# Side-chain swaps in a nanobody directed at a bacterial MaoC-like protein

The starting design is a 126-residue nanobody modelled with its CDR3 loop lying along a strand of the target, a bacterial MaoC-like domain-containing protein. All structures and effects on binding here are a model's predictions, presumably reasonable but never measured.

Target sequence: MQFIAWGGIVAGIASFRFSDLSEGQEFAFDVAIRAEDIDTYARVSGDVSPLHMDAAFAKQRGFRGRVAHGGLLGAYISRMVGVHCPGQNALLQALDLKFLKPFYEGDTAHVTAQVDMLSAATQVMVLKVQITDASTGQVHVRGKAQVGFTRSIGE

Starting nanobody: QVQLQESGGGLVMTGGSLRLSCAVSGRTKRLNVLAWFRQAPGKEREFVSGMILHDGSTYSADSVKDRFTISRDKTKNTVYLQMNSLKPEDTAVYYCAANTRLSASLPLLLRSKFYWGQGTQVTVSS

A model of the two together, with the target as the first chain:
Amino acid sequence: MQFIAWGGIVAGIASFRFSDLSEGQEFAFDVAIRAEDIDTYARVSGDVSPLHMDAAFAKQRGFRGRVAHGGLLGAYISRMVGVHCPGQNALLQALDLKFLKPFYEGDTAHVTAQVDMLSAATQVMVLKVQITDASTGQVHVRGKAQVGFTRSIGE
Amino acid sequence: QVQLQESGGGLVMTGGSLRLSCAVSGRTKRLNVLAWFRQAPGKEREFVSGMILHDGSTYSADSVKDRFTISRDKTKNTVYLQMNSLKPEDTAVYYCAANTRLSASLPLLLRSKFYWGQGTQVTVSS
Repeated sequence: MQFIAWGGIVAGIASFRFSDLSEGQEFAFDVAIRAEDIDTYARVSGDVSPLHMDAAFAKQRGFRGRVAHGGLLGAYISRMVGVHCPGQNALLQALDLKFLKPFYEGDTAHVTAQVDMLSAATQVMVLKVQITDASTGQVHVRGKAQVGFTRSIGE
Repeated sequence: QVQLQESGGGLVMTGGSLRLSCAVSGRTKRLNVLAWFRQAPGKEREFVSGMILHDGSTYSADSVKDRFTISRDKTKNTVYLQMNSLKPEDTAVYYCAANTRLSASLPLLLRSKFYWGQGTQVTVSS
């Protein structure tokens, strides 16, 4: 995790309340996609498809090497929601993603979110999300996340 | 859409103190970060100190972290840089900067686009 830059302390999980957020606010983090991460996602999810696990198989199909799971990229959006915006108060309710280009082990994913809509009546936020390749600037994943807010019982 | 106006620069002797101010106006509700940068003659602009607006947490470059303090007056939409124990190497144009993006690390933040003030000169004499 990349939590050291602000204040010299490992940054904690954010705690935005609905009322703390405004349309147009943006959030970003980078993550290097390692072979270990693809292996771990395969183990946790059971998705051991050779496109992700076997570089030779992937190359025979015209890919550069082992392809990161679309679900792993979705997990980075889960991190955006649960750690960065809004953080601990988040309940991810819906996730709509388009996978436009593959990511590979060794790539760096630039993950961004922008507050697209806030509904006071339902206490729901919609984030516009993207994952771009940090080296090329090209968009590989695009979509939206619908986020509710949780509260302590008795509030 | 965001305007930044620095003030408080000037001439000060080594060991002295100075407080810079930056008035922030325009569409400020979307801001996540306020920061100070500086640029000495012949050098690239460098980060000095920053604040994450949501929780008030701050970070300063190692060269100034024991001497410079960033702070904010929410009621006046003003950010300050308190500079103590000034040295000749602190001589620079100081810029106030704002960002609508909160990045998870300082290197990533520094690669994003900021709104910039016009700068205020600080000169530290021997």

Numbering is sequential along each chain, without an antibody scheme, and residues belong to the nanobody unless assigned to the target.

In CDR3, Thr100, Leu102 and Ala104 pair backbone to backbone with target Glu26 and Ala28. Arg101 forms a salt bridge with target Glu26, and Leu108 lies farther along the strand. CDR1 meets target residues 23 to 26, while Ile52, Tyr59 and Leu109 surround target Trp6. Each trial is compared with the parent, the best design up to that point.

## Isoleucine in place of Thr58

Thr58, in CDR2, only grazes target Trp6 and Gly7. The swap's predicted effect on binding is a probable wash, and the parent stays. Isoleucine makes no lasting contact, so its added hydrophobic surface apparently goes unused.

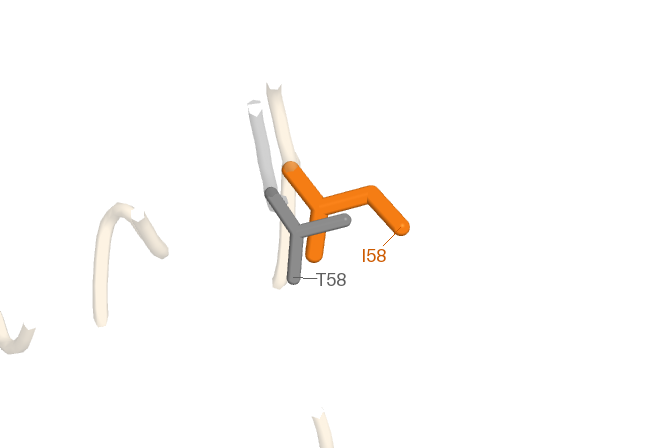
Isoleucine (new, orange) in place of Thr58 (old, gray), with no target residue (blue in close-ups) near enough to draw. Here and below, any dashes link polar atoms that lie close in one sampled model; the text follows the consensus of the predictions, so the two can differ.

## Lysine in place of Thr100

Thr100 hydrogen-bonds to target Glu26, backbone to backbone. In the lysine variant, the predicted bond with the target is stronger, and it becomes the parent. Lysine keeps the backbone pairing, lies against the glutamate and adds a salt bridge to it. Its reach and positive charge probably explain the gain.

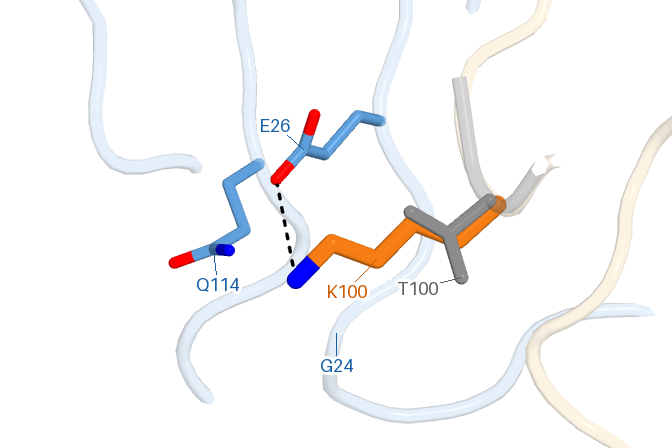
Lysine in place of Thr100, with target Gly24, Glu26 and Gln114.

## Glycine in place of Asp55, proline in place of Ser103

Asp55 has no stable target contact, and Ser103 brushes target Ala28. Introducing both swaps gives a steep decline in predicted binding, so neither is kept. The contacts hardly change and offer no explanation. Proline may strain the strand-pairing stretch of CDR3, or glycine may loosen CDR2.

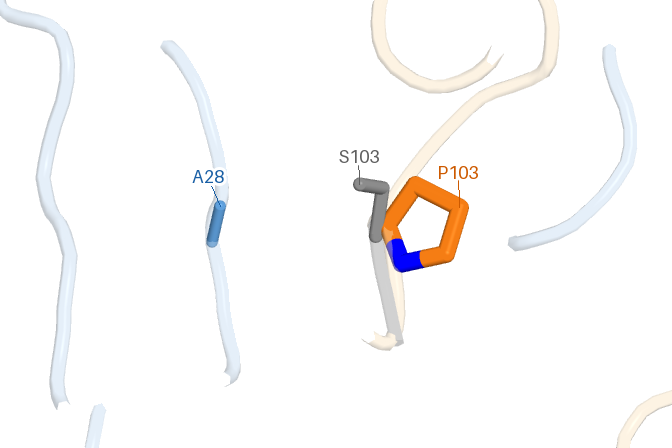
Proline in place of Ser103, with target Ala28.

## Serine in place of Arg30, tyrosine in place of His54

Arg30 rests on target Gly24 and Gln25, and His54 on target Phe16. The variant's predicted grip tightens, and both swaps carry forward. Serine retains the contact with target Gly24, while Asn32 now packs against target Gln25. Tyrosine covers target Ser15 and Phe16 and hydrogen-bonds to the former's backbone. That bond plausibly helps, though the swaps are not tested separately.

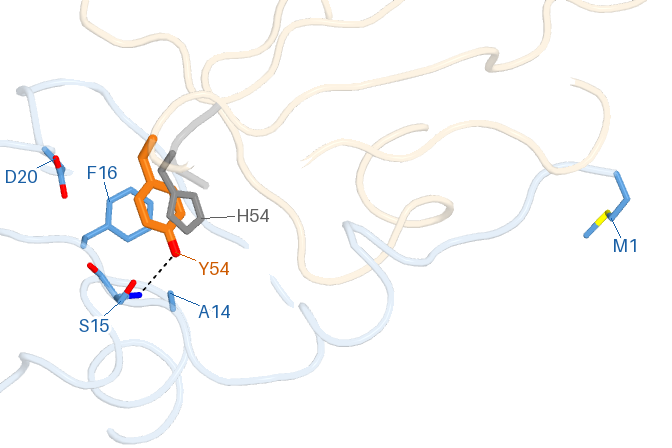
Tyrosine in place of His54, with target Ala14, Ser15, Phe16 and Asp20.

## Lysine in place of Arg101, asparagine in place of Leu106

Arg101 lies across target Glu26 and Ala28, salt-bridging the glutamate; Leu106 skims target Ile4 and Trp6. The predicted effect is a probable severe impairment, and the parent stands. The model finds no reliable placement for the variant. Losing either arginine's broad charged tip or leucine's hydrophobic surface could be responsible.

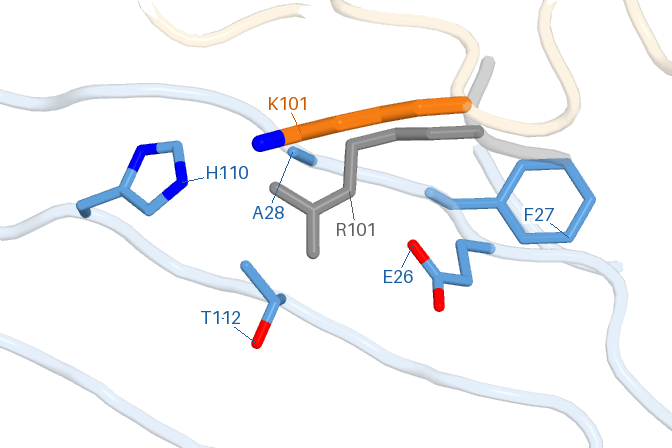
Lysine in place of Arg101, with target Glu26, Ala28 and His110.

## Valine in place of Lys100

Lys100 holds target Glu26 through both backbone and side chain. In the valine variant, the predicted bond is far weaker, so lysine stays. No convincing bound arrangement emerges. Valine cannot form the salt bridge, but neither can the similarly shaped starting threonine, so a wholly nonpolar group may be especially ill-suited beside the glutamate.

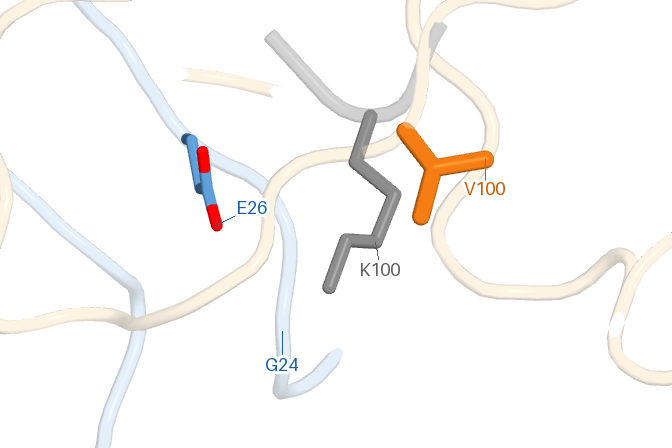
Valine in place of Lys100, overlaid on the parent's pose, with target Gly24 and Glu26.

## Asparagine in place of Pro107

Pro107 makes no persistent contact with the target. Introducing asparagine gives no appreciable shift in predicted binding, and the parent is retained. Asparagine also stays clear of the target, and Tyr54 loses its packing against target Ser15. The loop apparently does not need proline's rigidity here.

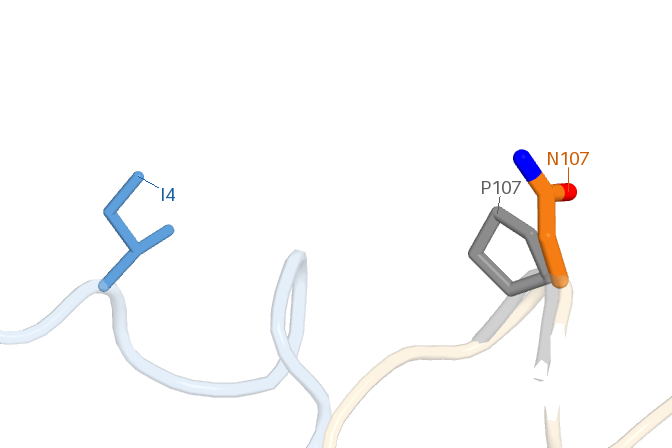
Asparagine in place of Pro107, with target Ile4.

## Aspartate in place of Ser105, proline in place of Leu108

Ser105 touches target Ile4, and Leu108 spans target Ala28, Phe29, Asp30 and His110. The variant's predicted grip loosens sharply, and it is dropped. Aspartate hydrogen-bonds to the backbone of target Asp30, but proline loses hold of the target. The nanobody shifts, and Asn32, Ile52 and Tyr54 each lose some packing. Removing leucine's broad contact is a likely cause, though the added negative charge may contribute.

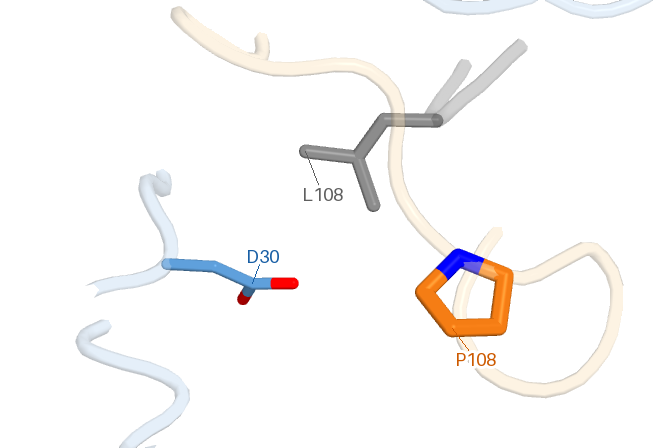
Proline in place of Leu108, with the parent overlaid on the new pose and target Asp30 shown.

## Phenylalanine in place of both Tyr54 and Leu102

Tyr54 engages target Ser15 and Phe16. Leu102 sits against target Phe16 and Phe27 while its backbone pairs with the strand. The predicted effect is a probable major impairment, leaving the parent unchanged. The variant cannot be placed with confidence. A ring at 102 may crowd the target's aromatic residues, although the loss of tyrosine's hydroxyl could also matter.

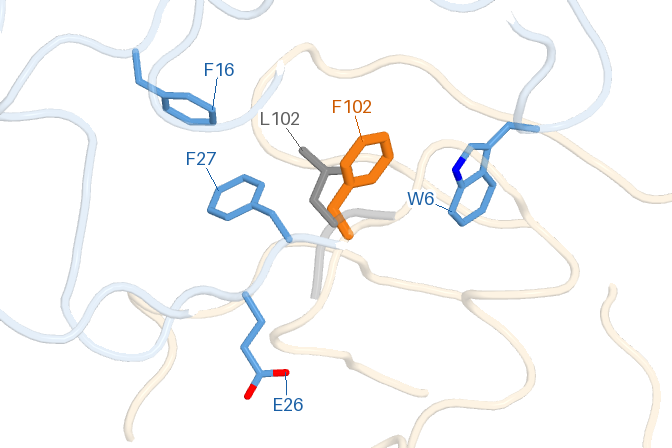
Phenylalanine in place of Leu102, with target Trp6, Phe16, Glu26 and Phe27.

## Leucine in place of Tyr59

In the parent, Tyr59 only just reaches target Ala5 and Gly7. The leucine variant's predicted bond is about as strong, and tyrosine stays. Leucine settles against target Trp6, and Ile52 picks up target Ile9. These additions at the edge of the interface seem to be worth little.

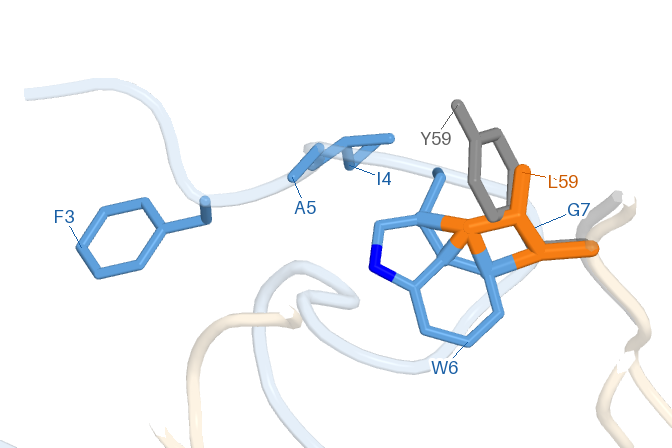
Leucine in place of Tyr59, with target residues Phe3 through Gly7.

## Threonine in place of Tyr54, asparagine in place of Lys100

Tyr54 bonds to the backbone of target Ser15, and Lys100 salt-bridges target Glu26. Introducing both swaps gives a large decline in predicted binding, and neither is adopted. Threonine reaches only target Phe16, and Asn32 leaves target Phe27. Asparagine preserves the backbone pairing but not the salt bridge. Either lost polar interaction could contribute.

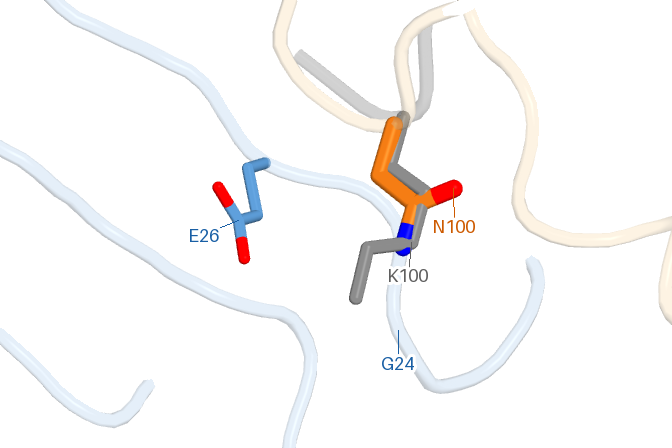
Asparagine in place of Lys100, with target Gly24 and Glu26.

## Valine in place of Leu109

Leu109 leans on target Trp6. The valine variant's predicted grip loosens greatly, so the parent stands. Valine still touches the tryptophan, leaving the size of the loss unexplained. A shorter side chain that branches next to the backbone may fit the ring or the loop less well.

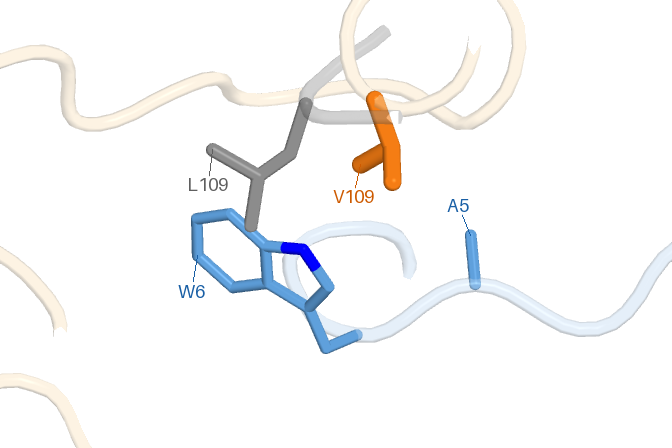
Valine in place of Leu109, with target Ala5 and Trp6.

## Glutamate in place of Pro107, glutamine in place of Leu109

Pro107 stands clear of the target, while Leu109 meets target Trp6. The predicted effect is a probable improvement, and this variant becomes the parent. Glutamate forms no lasting contact and glutamine stays on the tryptophan, so the contacts do not reveal which swap helps. Glutamine may preserve the reach that valine lacks.

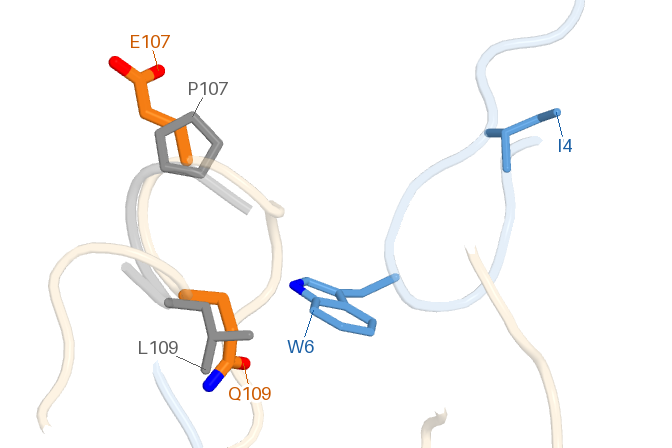
Glutamate in place of Pro107 and glutamine in place of Leu109, with target Ile4 and Trp6.

## Valine in place of Tyr54, histidine in place of Tyr59

Tyr54 covers target Ala14, Ser15 and Phe16, with its hydrogen bond intact; Tyr59 grazes target Ile4. The variant's predicted bond is roughly as strong as the parent's, and both tyrosines remain. Valine contacts target Phe16 and Asp20, and histidine brushes target Gly7. Tyrosine's hydrogen bond therefore seems dispensable, at least in this combination.

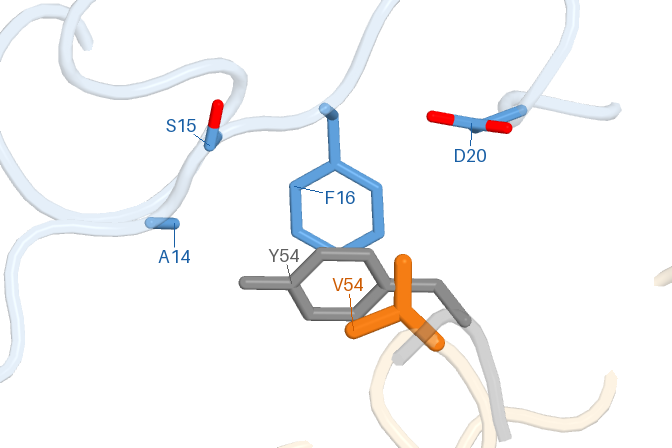
Valine in place of Tyr54, with target Ala14, Ser15, Phe16 and Asp20.

## Methionine in place of Tyr54, lysine in place of Arg101

Tyr54 lies along target residues 14 to 16, and Arg101 salt-bridges target Glu26. Introducing both swaps gives a steep decline in predicted binding, and the parent is kept. Methionine retains target Ala14 and Phe16 but not the hydrogen bond, and Asn32 loses its packing on target Gln25. Lysine stays against the strand yet forms no salt bridge. Both variants with Lys101 fare much worse, which suggests that charge alone cannot replace arginine, though neither isolates the swap.

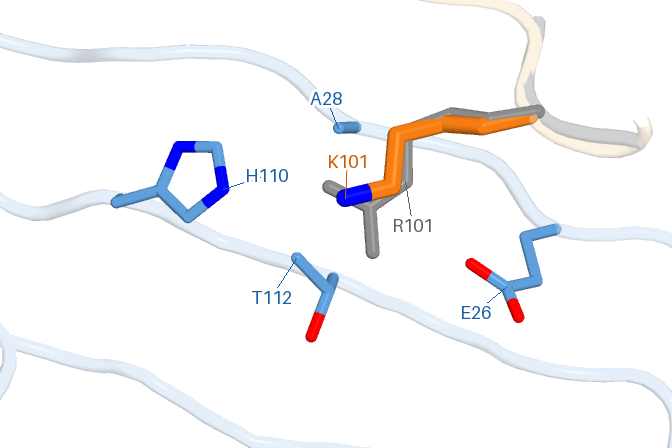
Lysine in place of Arg101, with target Glu26, Ala28, His110 and Thr112.

## Histidine in place of Tyr54, leucine in place of Gln109

Tyr54 occupies the target loop around Ser15, and Gln109 rests on target Trp6. With both starting residues restored, the predicted grip loosens, and the variant is set aside. Histidine contacts target Phe16 and Asp20 without the hydrogen bond, while leucine still meets the tryptophan. Reduced coverage of the loop may contribute, but the two effects cannot be separated.

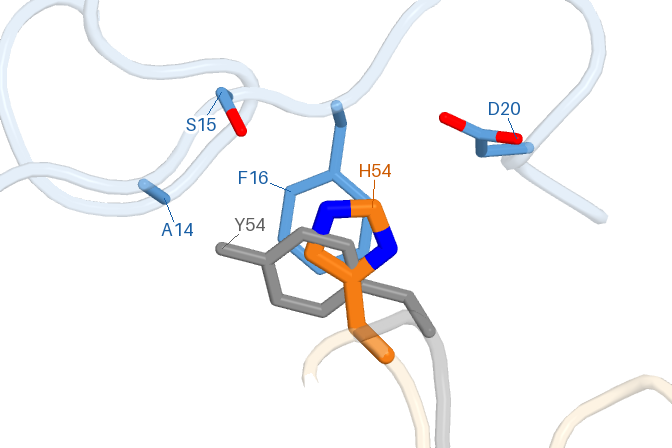
Histidine in place of Tyr54, with target Ala14, Ser15, Phe16 and Asp20.

## Methionine in place of Ile52, valine in place of Leu106

Ile52 and Leu106 both press against target Trp6. The predicted effect is a probable impairment, and the parent stays. Methionine maintains the contact, whereas the shorter valine falls out of reach. Thinner packing around the tryptophan is a plausible cause, as is methionine's flexibility.

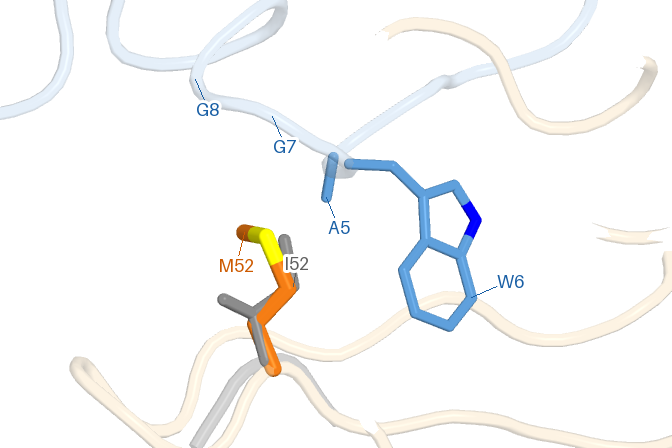
Methionine in place of Ile52, with target Ala5, Trp6, Gly7 and Gly8.

## The final design and what the target favors

The best design overall carries Ser30, Tyr54, Lys100, Glu107 and Gln109. It is predicted to bind far better than the starting nanobody, with a confidently modelled interface.

Final nanobody: QVQLQESGGGLVMTGGSLRLSCAVSGRTKSLNVLAWFRQAPGKEREFVSGMILYDGSTYSADSVKDRFTISRDKTKNTVYLQMNSLKPEDTAVYYCAANKRLSASLELQLRSKFYWGQGTQVTVSS

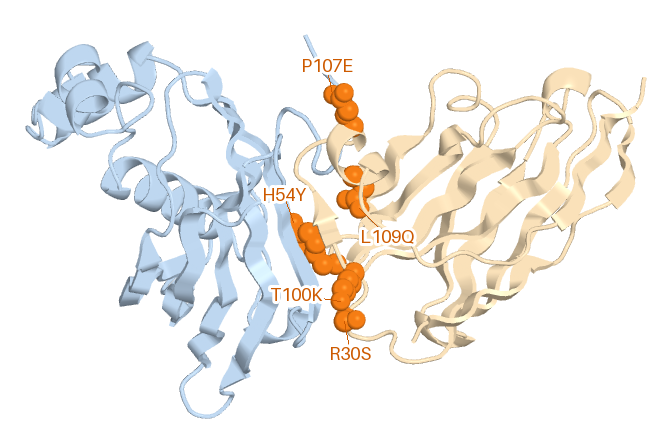
The final complex, with the target pale blue, the nanobody pale orange and the side chains that differ from the start as orange spheres.

The predictions favor a CDR3 whose backbone at 100, 102 and 104 pairs with target Glu26 and Ala28, flanked by Asn32 hydrogen-bonding to target Gln25 and Glu26. Long, positive side chains suit this acidic strand: Lys100, the only gain shown by a lone swap, and Arg101 meet target Glu26, while Arg111 reaches target Asp30.

They also favor leucine at 102 and 108 against the strand, and packing around target Trp6 from Val33, Ile52, Leu102, Leu106 and a leucine or glutamine at 109. Position 54 consistently meets target Phe16, with tyrosine a good but not unique choice. Positions 58, 59 and 107 appear tolerant.

The clearest swaps to avoid are valine at 100 or 109. Proline at 103 or 108, lysine at 101, phenylalanine at 102 and smaller residues at 106 also accompany predicted losses, although only in combination with other swaps.